DUF6156 family protein: antibody Fv design

The target was a DUF6156 family protein from Pseudacidovorax, possibly a single domain of it.

Target sequence: MNESAQSGLRYFSSYSGRGLPLRLVGELPPEAIAHRNTCFRASYDEAGRPLCIEKLVYGAVEMRYDYRWAADGALAGVTVSEEGEAPRELVLG

Starting Fv, numbered sequentially along each chain: VH: QVQLQQWGAGLLKPSETLSLTCGVYGESLGGSYWSWVRQPPGKRLEWIGEIFPGVPAYYHPSLKSRVTISLDMSKNQFSLNLTSVTAADTAVYFCARSPMTIEGGFDPWGQGTLVTVSS VL: DIQMTQSPSFVSASVGDRVTITCRASQGSINYVAWYQQKPGKAPKLVIYATDKLQSGVPSRFSGSGSGTEFTLTISSLQPEDFATYYCQHLDGYYSFGQGTKLEIK

A model of the two together, with the target as the first chain:
């Protein structure tokens, strides 16, 4: 929500899975993060659109999704980065 | 305050194409999911499909072969086409903003359009 | 896909009564449900999201709970304006709705 939402980092236990943008679920309080092997870390713009989503495994970034937004608010593209792989553009569709 | 208003023809003959449009006011289409949902008389709500700007629409499998959802960013509108209608497609059709996660819900909704397909 | 089954299908109750409506998933554990109120001739109105979160502008007499396969909507003190049909909804997959519970006020 805009009034209570911040451009800070939010953590989630998983995602609901079909297509992009990823739909993160199970928001975690800070104290719960240390207990988990896997979680998702995300940043959002003021409109609540994701800018970056990272999958963390044992505290290390395993995957990073960088979202780009067109001026009209449409999703313009997503770049995925994996450890040991060249960054690539995801096919939206 | 975000408001959805919808329009389109409400009386169809079998085999025609249902065509409805939803206008979104007070918010840009960008950054949100937009759905069509229908409700046959006296029955439960049935989700038809959704679209996110910049991404191809996603449809319920039972309707996928007949349905197209599209959007016009310049008019801030999205639309529903359902081809080859029969009496079974008679329903009130609603547009709605879909939630960003499974932790949300559909809000707001359009006012609804009764579509009757003659038998 | 997961189907949602509501019980009861119909409730007749008096102003001030506590009413509980149950929604069951057909299989598996689901994480969250939403609840909607629909009055005749109107679009549904979101009442509860994320199983137990009250939507803005909805009276606090409404509450939700549940986990796994069983979820409930409770109205703690029924008011005349609560006459409506109530639907639960599972939000993973194809957004399946329950068949509805019609609530009438005596």
């Amino acid at each position: 929500m805009n009034e209570s939402a911040q451009s800070g980092l939010r953590y989630f236990s998983s995602y609901s899975g079909r297509g992009l943008p990823l739909r993160l679920v199970g928001e975690l309080p800070p104290e719960a993060i240390a207990h988990r092997n896997t979680c998702f870390r995300a940043s959002y713009d003021e409109a609540g659109r994701p800018l970056c989503i990272e999958k963390l495994v044992y505290g290390a970034v395993e995957m990073r999704y960088d979202y780009r937004w067109a001026a009209d608010g449409a999703l313009a593209g997503v770049t995925v980065s994996e450890e040991g792989e060249a960054p690539r553009e995801l096919v939206l569709g | 305050q975000v408001q959805l208003q919808q329009w389109g023809a409400g009386l169809l003959k079998p085999s025609e194409t249902l065509s409805l449009t939803c206008g979104v006011y007070g918010e840009s289409l960008g950054g949100s999911y937009w759905s069509w949902v229908r409700q046959p008389p006296g029955k439960r709500l049935e989700w038809i499909g959704e679209i996110f700007p910049g991404v191809p629409a996603y449809y319920h499998p039972s309707l996928k072969s007949r349905v197209t959802i599209s959007l016009d960013m310049s008019k801030n509108q999205f639309s529903l086409n359902l081809t080859s209608v029969t009496a079974a497609d008679t329903a009130v059709y609603f547009c709605a903003r879909s939630p960003m996660t499974i932790e949300g819900g559909f809000d707001p909704w359009g006012q609804g359009t009764l579509v009757t397909v003659s038998s | 896909d997961i189907q949602m089954t509501q019980s009861p299908s119909f409730v007749s109750a008096s102003v001030g009564d506590r009413v509980t409506i149950t929604c069951r998933a057909s299989q598996g554990s689901i994480n969250y449900v939403a609840w909607y109120q629909q009055k005749p001739g109107k679009a549904p109105k979101l009442v509860i999201y994320a199983t137990d979160k009250l939507q803005s502008g909805v009276p606090s007499r409404f509450s939700g709970s549940g986990s796994g396969t069983e979820f409930t909507l409770t109205i703690s003190s029924l008011q005349p304006e609560d006459f409506a049909t109530y639907y639960c909804q599972h939000l993973d997959g194809y957004y399946s709705f329950g068949q509805g519970t019609k609530l009438e006020i005596k």

All structures here were predicted, and each effect reflects a computed assessment of the interface rather than a measurement.

Candidate 1. Heavy Y58D replaced a CDR-H2 tyrosine that lay against target Arg18. The candidate ranked better than the starting design and became the current lead. Asp58 formed a salt bridge with the same arginine, whose positive charge probably suited a carboxylate more than an aromatic ring at this position.

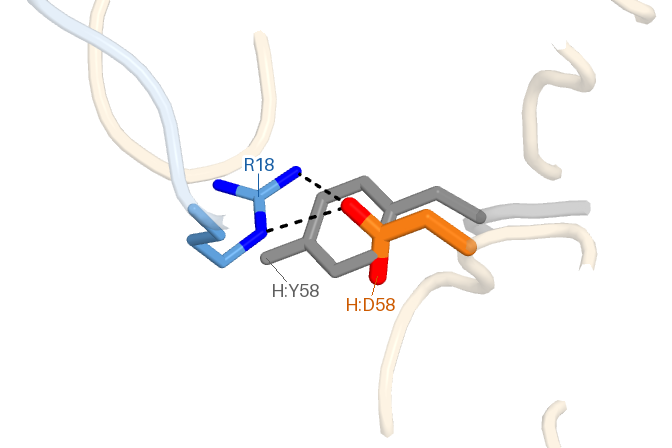
Heavy Y58D beside target Arg18, with the old side chain in gray, the new one in orange and target residues in blue. Dashes in these pictures mark polar contacts in a single prediction; the text goes by what most predictions agree on, which may be fewer bonds.

Candidate 2. Heavy D58S + E103A changed the aspartate paired with target Arg18 and a CDR-H3 glutamate that rested on target Val25 and hydrogen-bonded to the backbone of target Gly26. The modelled interaction became far weaker. No reliable pose emerged, and this pair alone could not show which substitution was responsible.

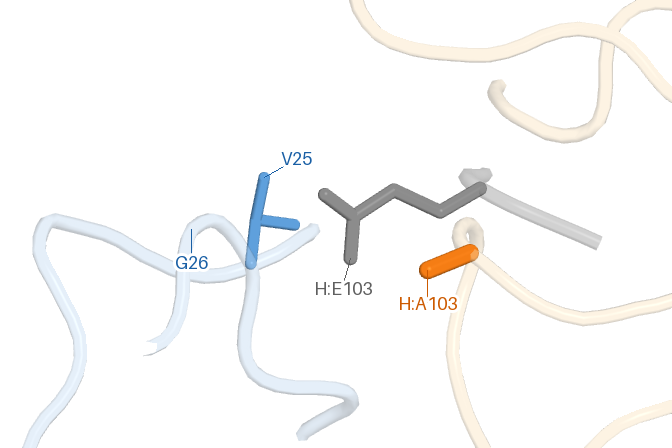
Heavy E103A with target Val25 and Gly26.

Candidate 3. Heavy S28Y + V55G altered a CDR-H1 serine that only grazed target Asp72 and a CDR-H2 valine that sat against target Leu75. It ranked far below the current lead. The Fv could not be placed with confidence. Glycine may have cost a hydrophobic contact and loosened the loop, but the added tyrosine could also have contributed.

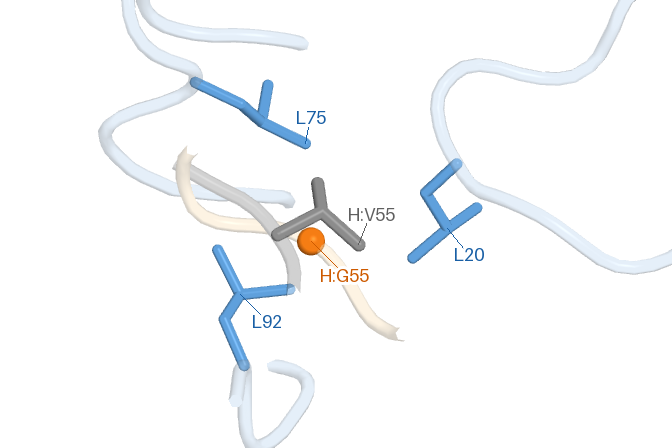
Heavy V55G with target Leu20, Leu75 and Leu92.

Candidate 4. Heavy D58P put proline in place of the aspartate that bridged to target Arg18. The ranking was far worse, and the binding mode was uncertain. Proline offers arginine neither a charge nor an aromatic face, and it may also have strained the CDR-H2 backbone.

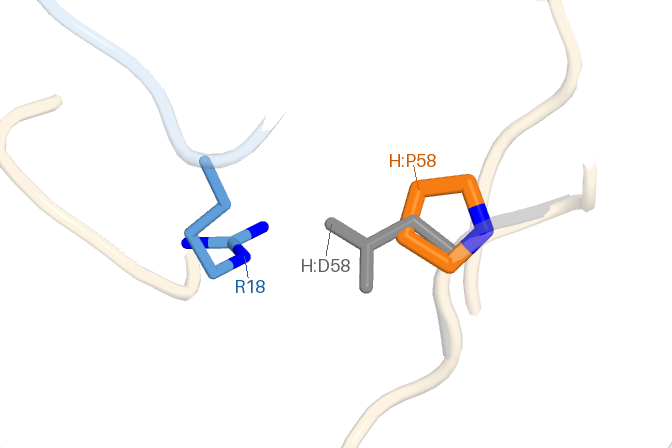
Heavy D58P near target Arg18, with the variant laid onto the earlier design's pose.

Candidate 5. Heavy Y33H changed a CDR-H1 tyrosine that lay against target Pro21 and Arg23 and hydrogen-bonded to the Pro21 backbone. A much weaker modelled interaction followed, with no dependable pose. Histidine is shorter and has a smaller ring, so it probably could not supply both the packing and the hydrogen bond.

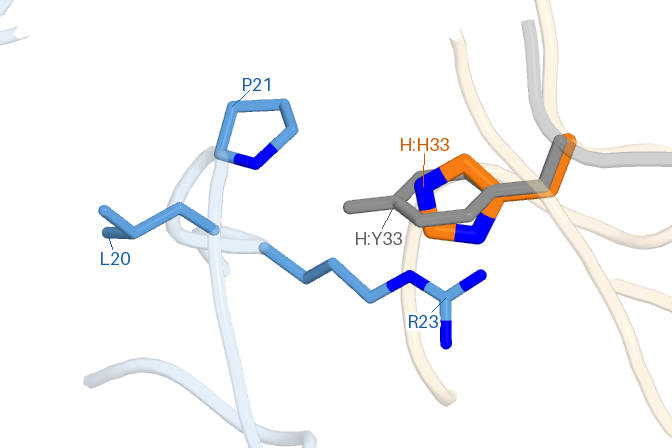
Heavy Y33H near target Leu20, Pro21 and Arg23, with the variant laid onto the earlier design's pose.

Candidate 6. Heavy E50D shortened the CDR-H2 glutamate that formed a salt bridge with target Arg23. This candidate ranked far worse, and its placement on the target was unresolved. The charge was unchanged, which suggests that the side chain needed glutamate's extra methylene to reach the arginine.

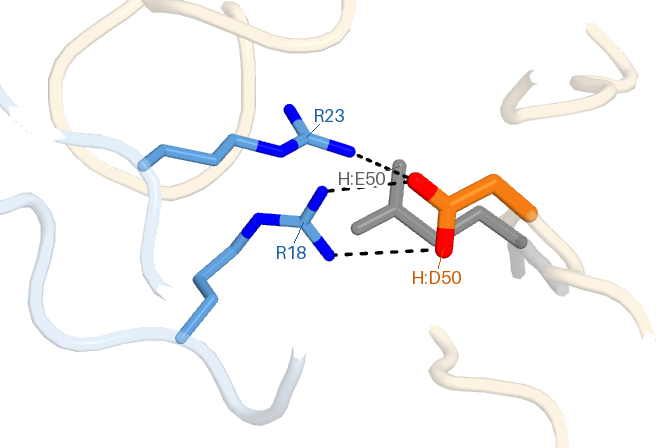
Heavy E50D with target Arg18 and Arg23.

Candidate 7. Light Y95R replaced a CDR-L3 tyrosine that hydrogen-bonded to target Arg23. The modelled interaction weakened sharply, and the prediction gave no trustworthy arrangement of the complex. The substitution probably exchanged a hydrogen-bond acceptor for a positive charge that repelled the target arginine.

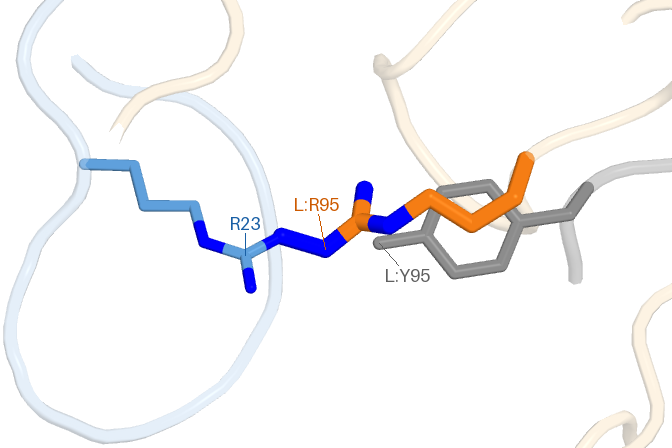
Light Y95R with target Arg23.

Candidate 8. Heavy E103A, this time alone, removed the glutamate that touched target Val25 and the Gly26 backbone. It ranked far worse than the current lead, again without a reliable pose. Alanine was probably too small to cover Val25. This substitution was enough to account for the result of candidate 2, leaving the effect of D58S unknown.

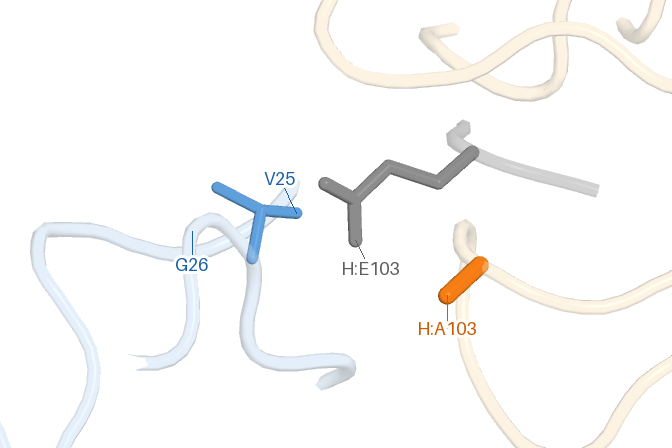
Heavy E103A with target Val25 and Gly26.

Candidate 9. Heavy D58L exchanged the aspartate bridging to target Arg18 for a hydrophobic residue of similar shape. The ranking fell a long way, and no convincing pose was found. Since the original tyrosine had supported a complex, charge was not essential here. More likely, Arg18 needed a polar or aromatic partner, and leucine was neither.

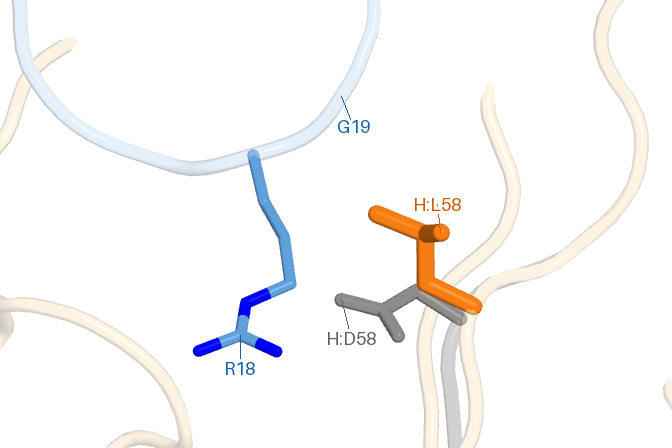
Heavy D58L with target Arg18 and Gly19.

Candidate 10. Heavy S28Y, on its own, enlarged the serine that brushed target Asp72. The modelled interaction got weaker. Tyr28 made no consistent contact with the target, so its bulk brought no visible gain, though the contacts did not explain the decline. The larger drop in candidate 3 suggested that V55G had added a cost of its own.

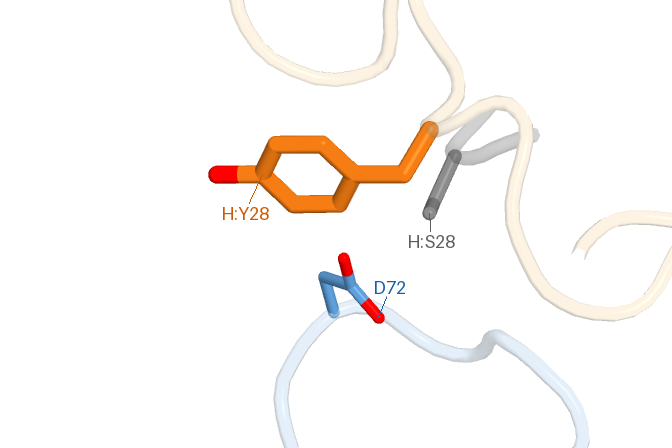
Heavy S28Y with target Asp72.

Candidate 11. Heavy P56K replaced a CDR-H2 proline that rested on Leu92 and Gly93 at the target's C-terminus. The modelled interaction got stronger, and this became the current lead. Lys56 still lay against target Gly93 and made a backbone-to-backbone hydrogen bond with target Leu92. Proline lacks an amide hydrogen, so the gain may have come from freeing the backbone to bond. No salt bridge to the lysine was seen.

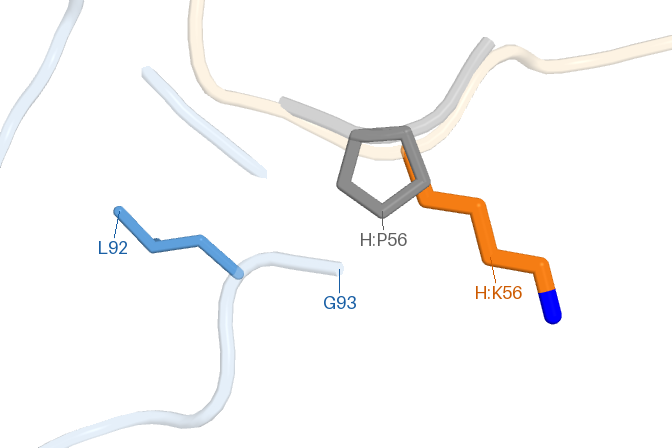
Heavy P56K with target Leu92 and Gly93.

Candidate 12. Heavy I102V + E103P changed adjacent CDR-H3 residues. Ile102 had touched target Ser16 and Val25, while Glu103 had touched Val25 and hydrogen-bonded to the Gly26 backbone. The pair ranked better and was carried forward as the current lead. Val102 had no steady target contact, and Pro103 kept the packing on Val25 without the hydrogen bond. Heavy Ser98 gained a hydrogen bond to target Arg23 and heavy Met100 settled against target Pro21 and Pro50, while light Gly93 lost a backbone hydrogen bond to target Arg18. The loop may have adopted a better-fitting shape, but neither substitution could be credited separately.

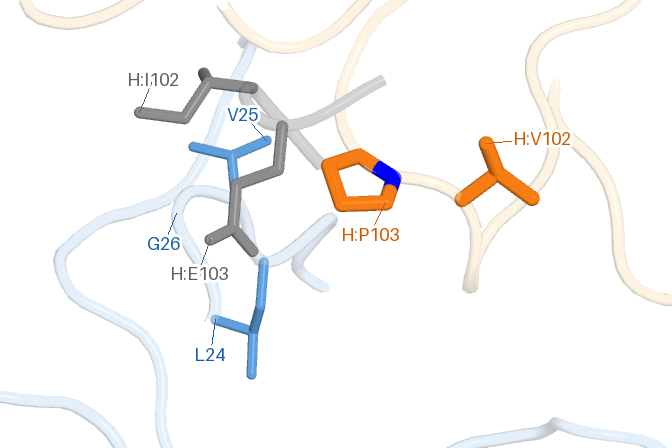
Heavy I102V + E103P with target Leu24, Val25 and Gly26, with the old binder laid onto the new pose.

Candidate 13. Light Y94D replaced a CDR-L3 tyrosine that both lay against target Arg18 and hydrogen-bonded to it. It ranked below the current lead. Asp94 did form a salt bridge with Arg18, but heavy Ser98 lost its bond to target Arg23 and heavy Pro103 left target Val25. New contacts, from heavy Tyr59 to Arg18 and from heavy Pro99 and Val102 to Arg23, evidently did not compensate. With heavy Asp58 already paired to Arg18, a second acid was probably worth less than the ring.

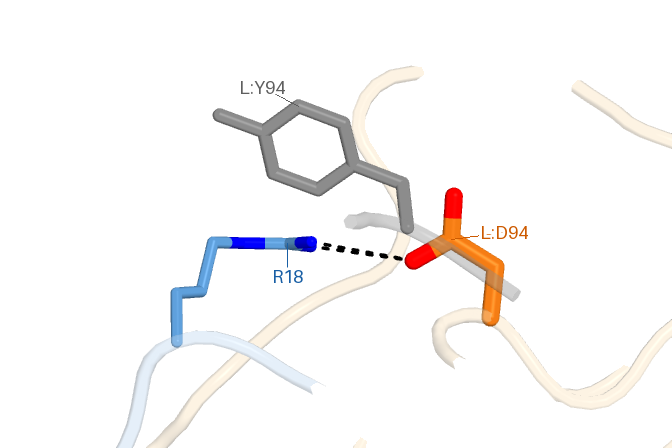
Light Y94D with target Arg18.

Candidate 14. Heavy P103A removed the proline that sat on target Val25. The result was a far weaker modelled interaction. Ala103 made no lasting contact. Heavy Val102 moved against target Leu24 and Val25, and light Asn31 also reached Val25. Three heavy-chain contacts disappeared: Tyr33 with the target Leu20 backbone, Ser98 with target Arg23, and Met100 with target Pro21. As in candidate 8, alanine seemed too small to hold this part of CDR-H3 on Val25, which both glutamate and proline had done.

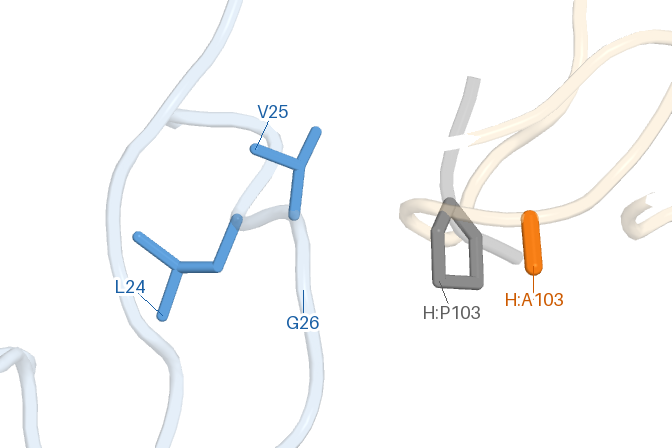
Heavy P103A with target Leu24, Val25 and Gly26.

Candidate 15. Heavy Y33I replaced the tyrosine that, in the current lead, hydrogen-bonded to the backbone of target Gly19, Leu20 and Pro21 and packed against Pro21 and Arg23. It ranked far worse, with no credible pose. Isoleucine has neither the flat ring nor the hydroxyl. Together with the histidine result, this suggested that the site needed tyrosine's combination of ring, reach and polar tip.

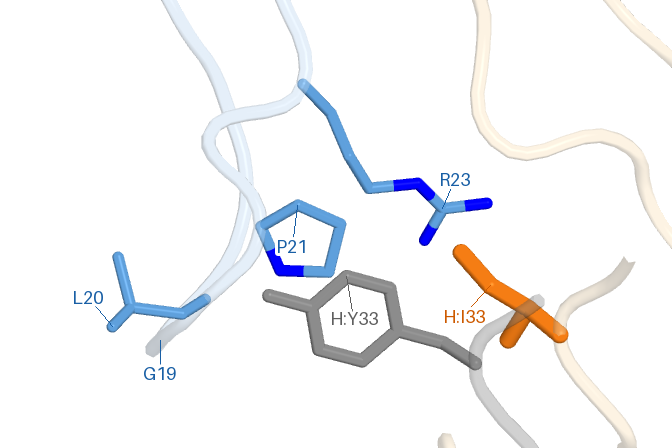
Heavy Y33I with target Gly19, Leu20, Pro21 and Arg23.

Candidate 16. Heavy E50T put a short, neutral residue in place of the glutamate paired with target Arg23. The modelled interaction weakened. Thr50 had no stable target contact, although the heavy Pro99 backbone gained a hydrogen bond to Arg23 and heavy Met100 reached target Trp69. Losing the salt bridge was the likely cost. The drop was smaller than with E50D, but the two were made on different leads and could not be compared directly.

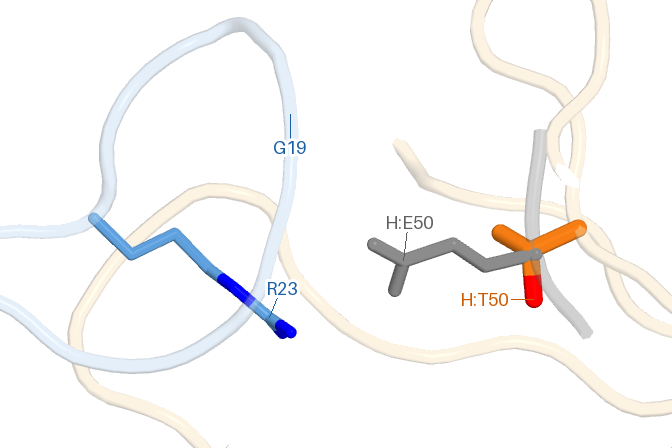
Heavy E50T with target Gly19 and Arg23.

Candidate 17. Heavy P99T changed a CDR-H3 proline that made only glancing contact with target Arg23. The candidate ranked better and became the current lead. Thr99 was just as marginal at the interface, and the only new contact was between light Tyr32 and target Ser14. Removing proline may have let the loop relax, but the local contacts did not explain the gain.

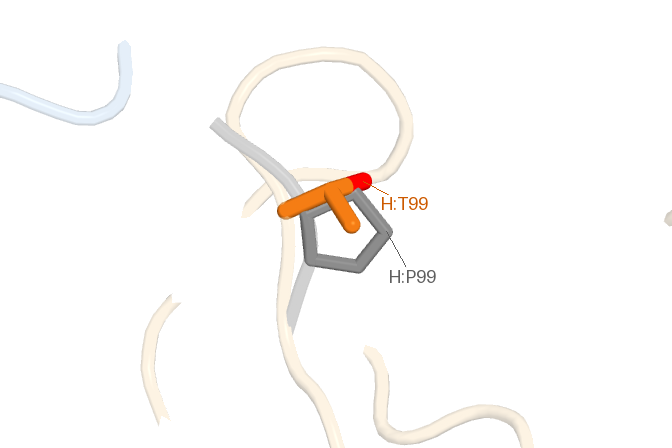
Heavy P99T, with no target residue close enough to be drawn.

Candidate 17 was the best design overall and carried heavy P56K + Y58D + P99T + I102V + E103P. It ranked far better than the starting design, and its interface was predicted with confidence.

Final Fv: VH: QVQLQQWGAGLLKPSETLSLTCGVYGESLGGSYWSWVRQPPGKRLEWIGEIFPGVKADYHPSLKSRVTISLDMSKNQFSLNLTSVTAADTAVYFCARSTMTVPGGFDPWGQGTLVTVSS VL: DIQMTQSPSFVSASVGDRVTITCRASQGSINYVAWYQQKPGKAPKLVIYATDKLQSGVPSRFSGSGSGTEFTLTISSLQPEDFATYYCQHLDGYYSFGQGTKLEIK

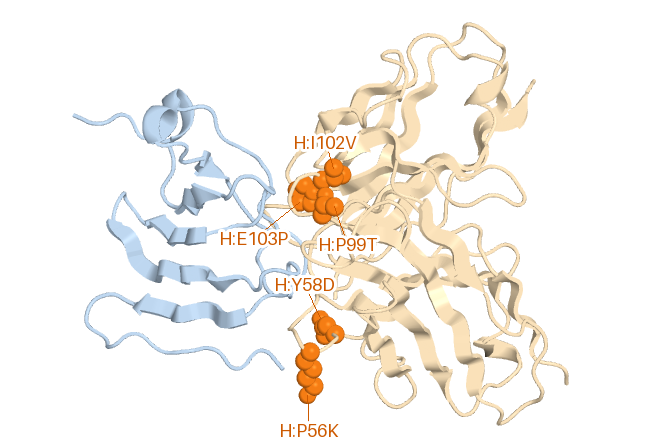
The whole final complex, with the target in pale blue, the binder in pale orange and the side chains that differ from the start as orange spheres.

The predictions favored a binder built around the target loop from Ser13 to Gly26, especially its two arginines. Target Arg23 was best served by a long acid at heavy 50, with hydrogen bonds from light Tyr95 and heavy Ser98. Target Arg18 was best served by aspartate at heavy 58 and tyrosine at light 94. Tyrosine was also preferred at heavy 33, where it covered target Pro21 and bonded to the neighboring backbone. Heavy 103 needed enough side chain to pack on target Val25, and the best design used proline there alongside heavy Val102 and Thr99.

Beyond that loop, the predictions favored a heavy 56 residue able to form a backbone hydrogen bond with target Leu92. The final model also kept heavy Phe52 against target Pro21, Trp69 and Leu75, and heavy Val55 against Leu75, though neither was varied alone. The predictions argued against shortening heavy Glu50, replacing the contacting tyrosines, or placing a positive charge beside target Arg23. They also disfavored proline or leucine at heavy 58, alanine at heavy 103 and tyrosine at heavy 28.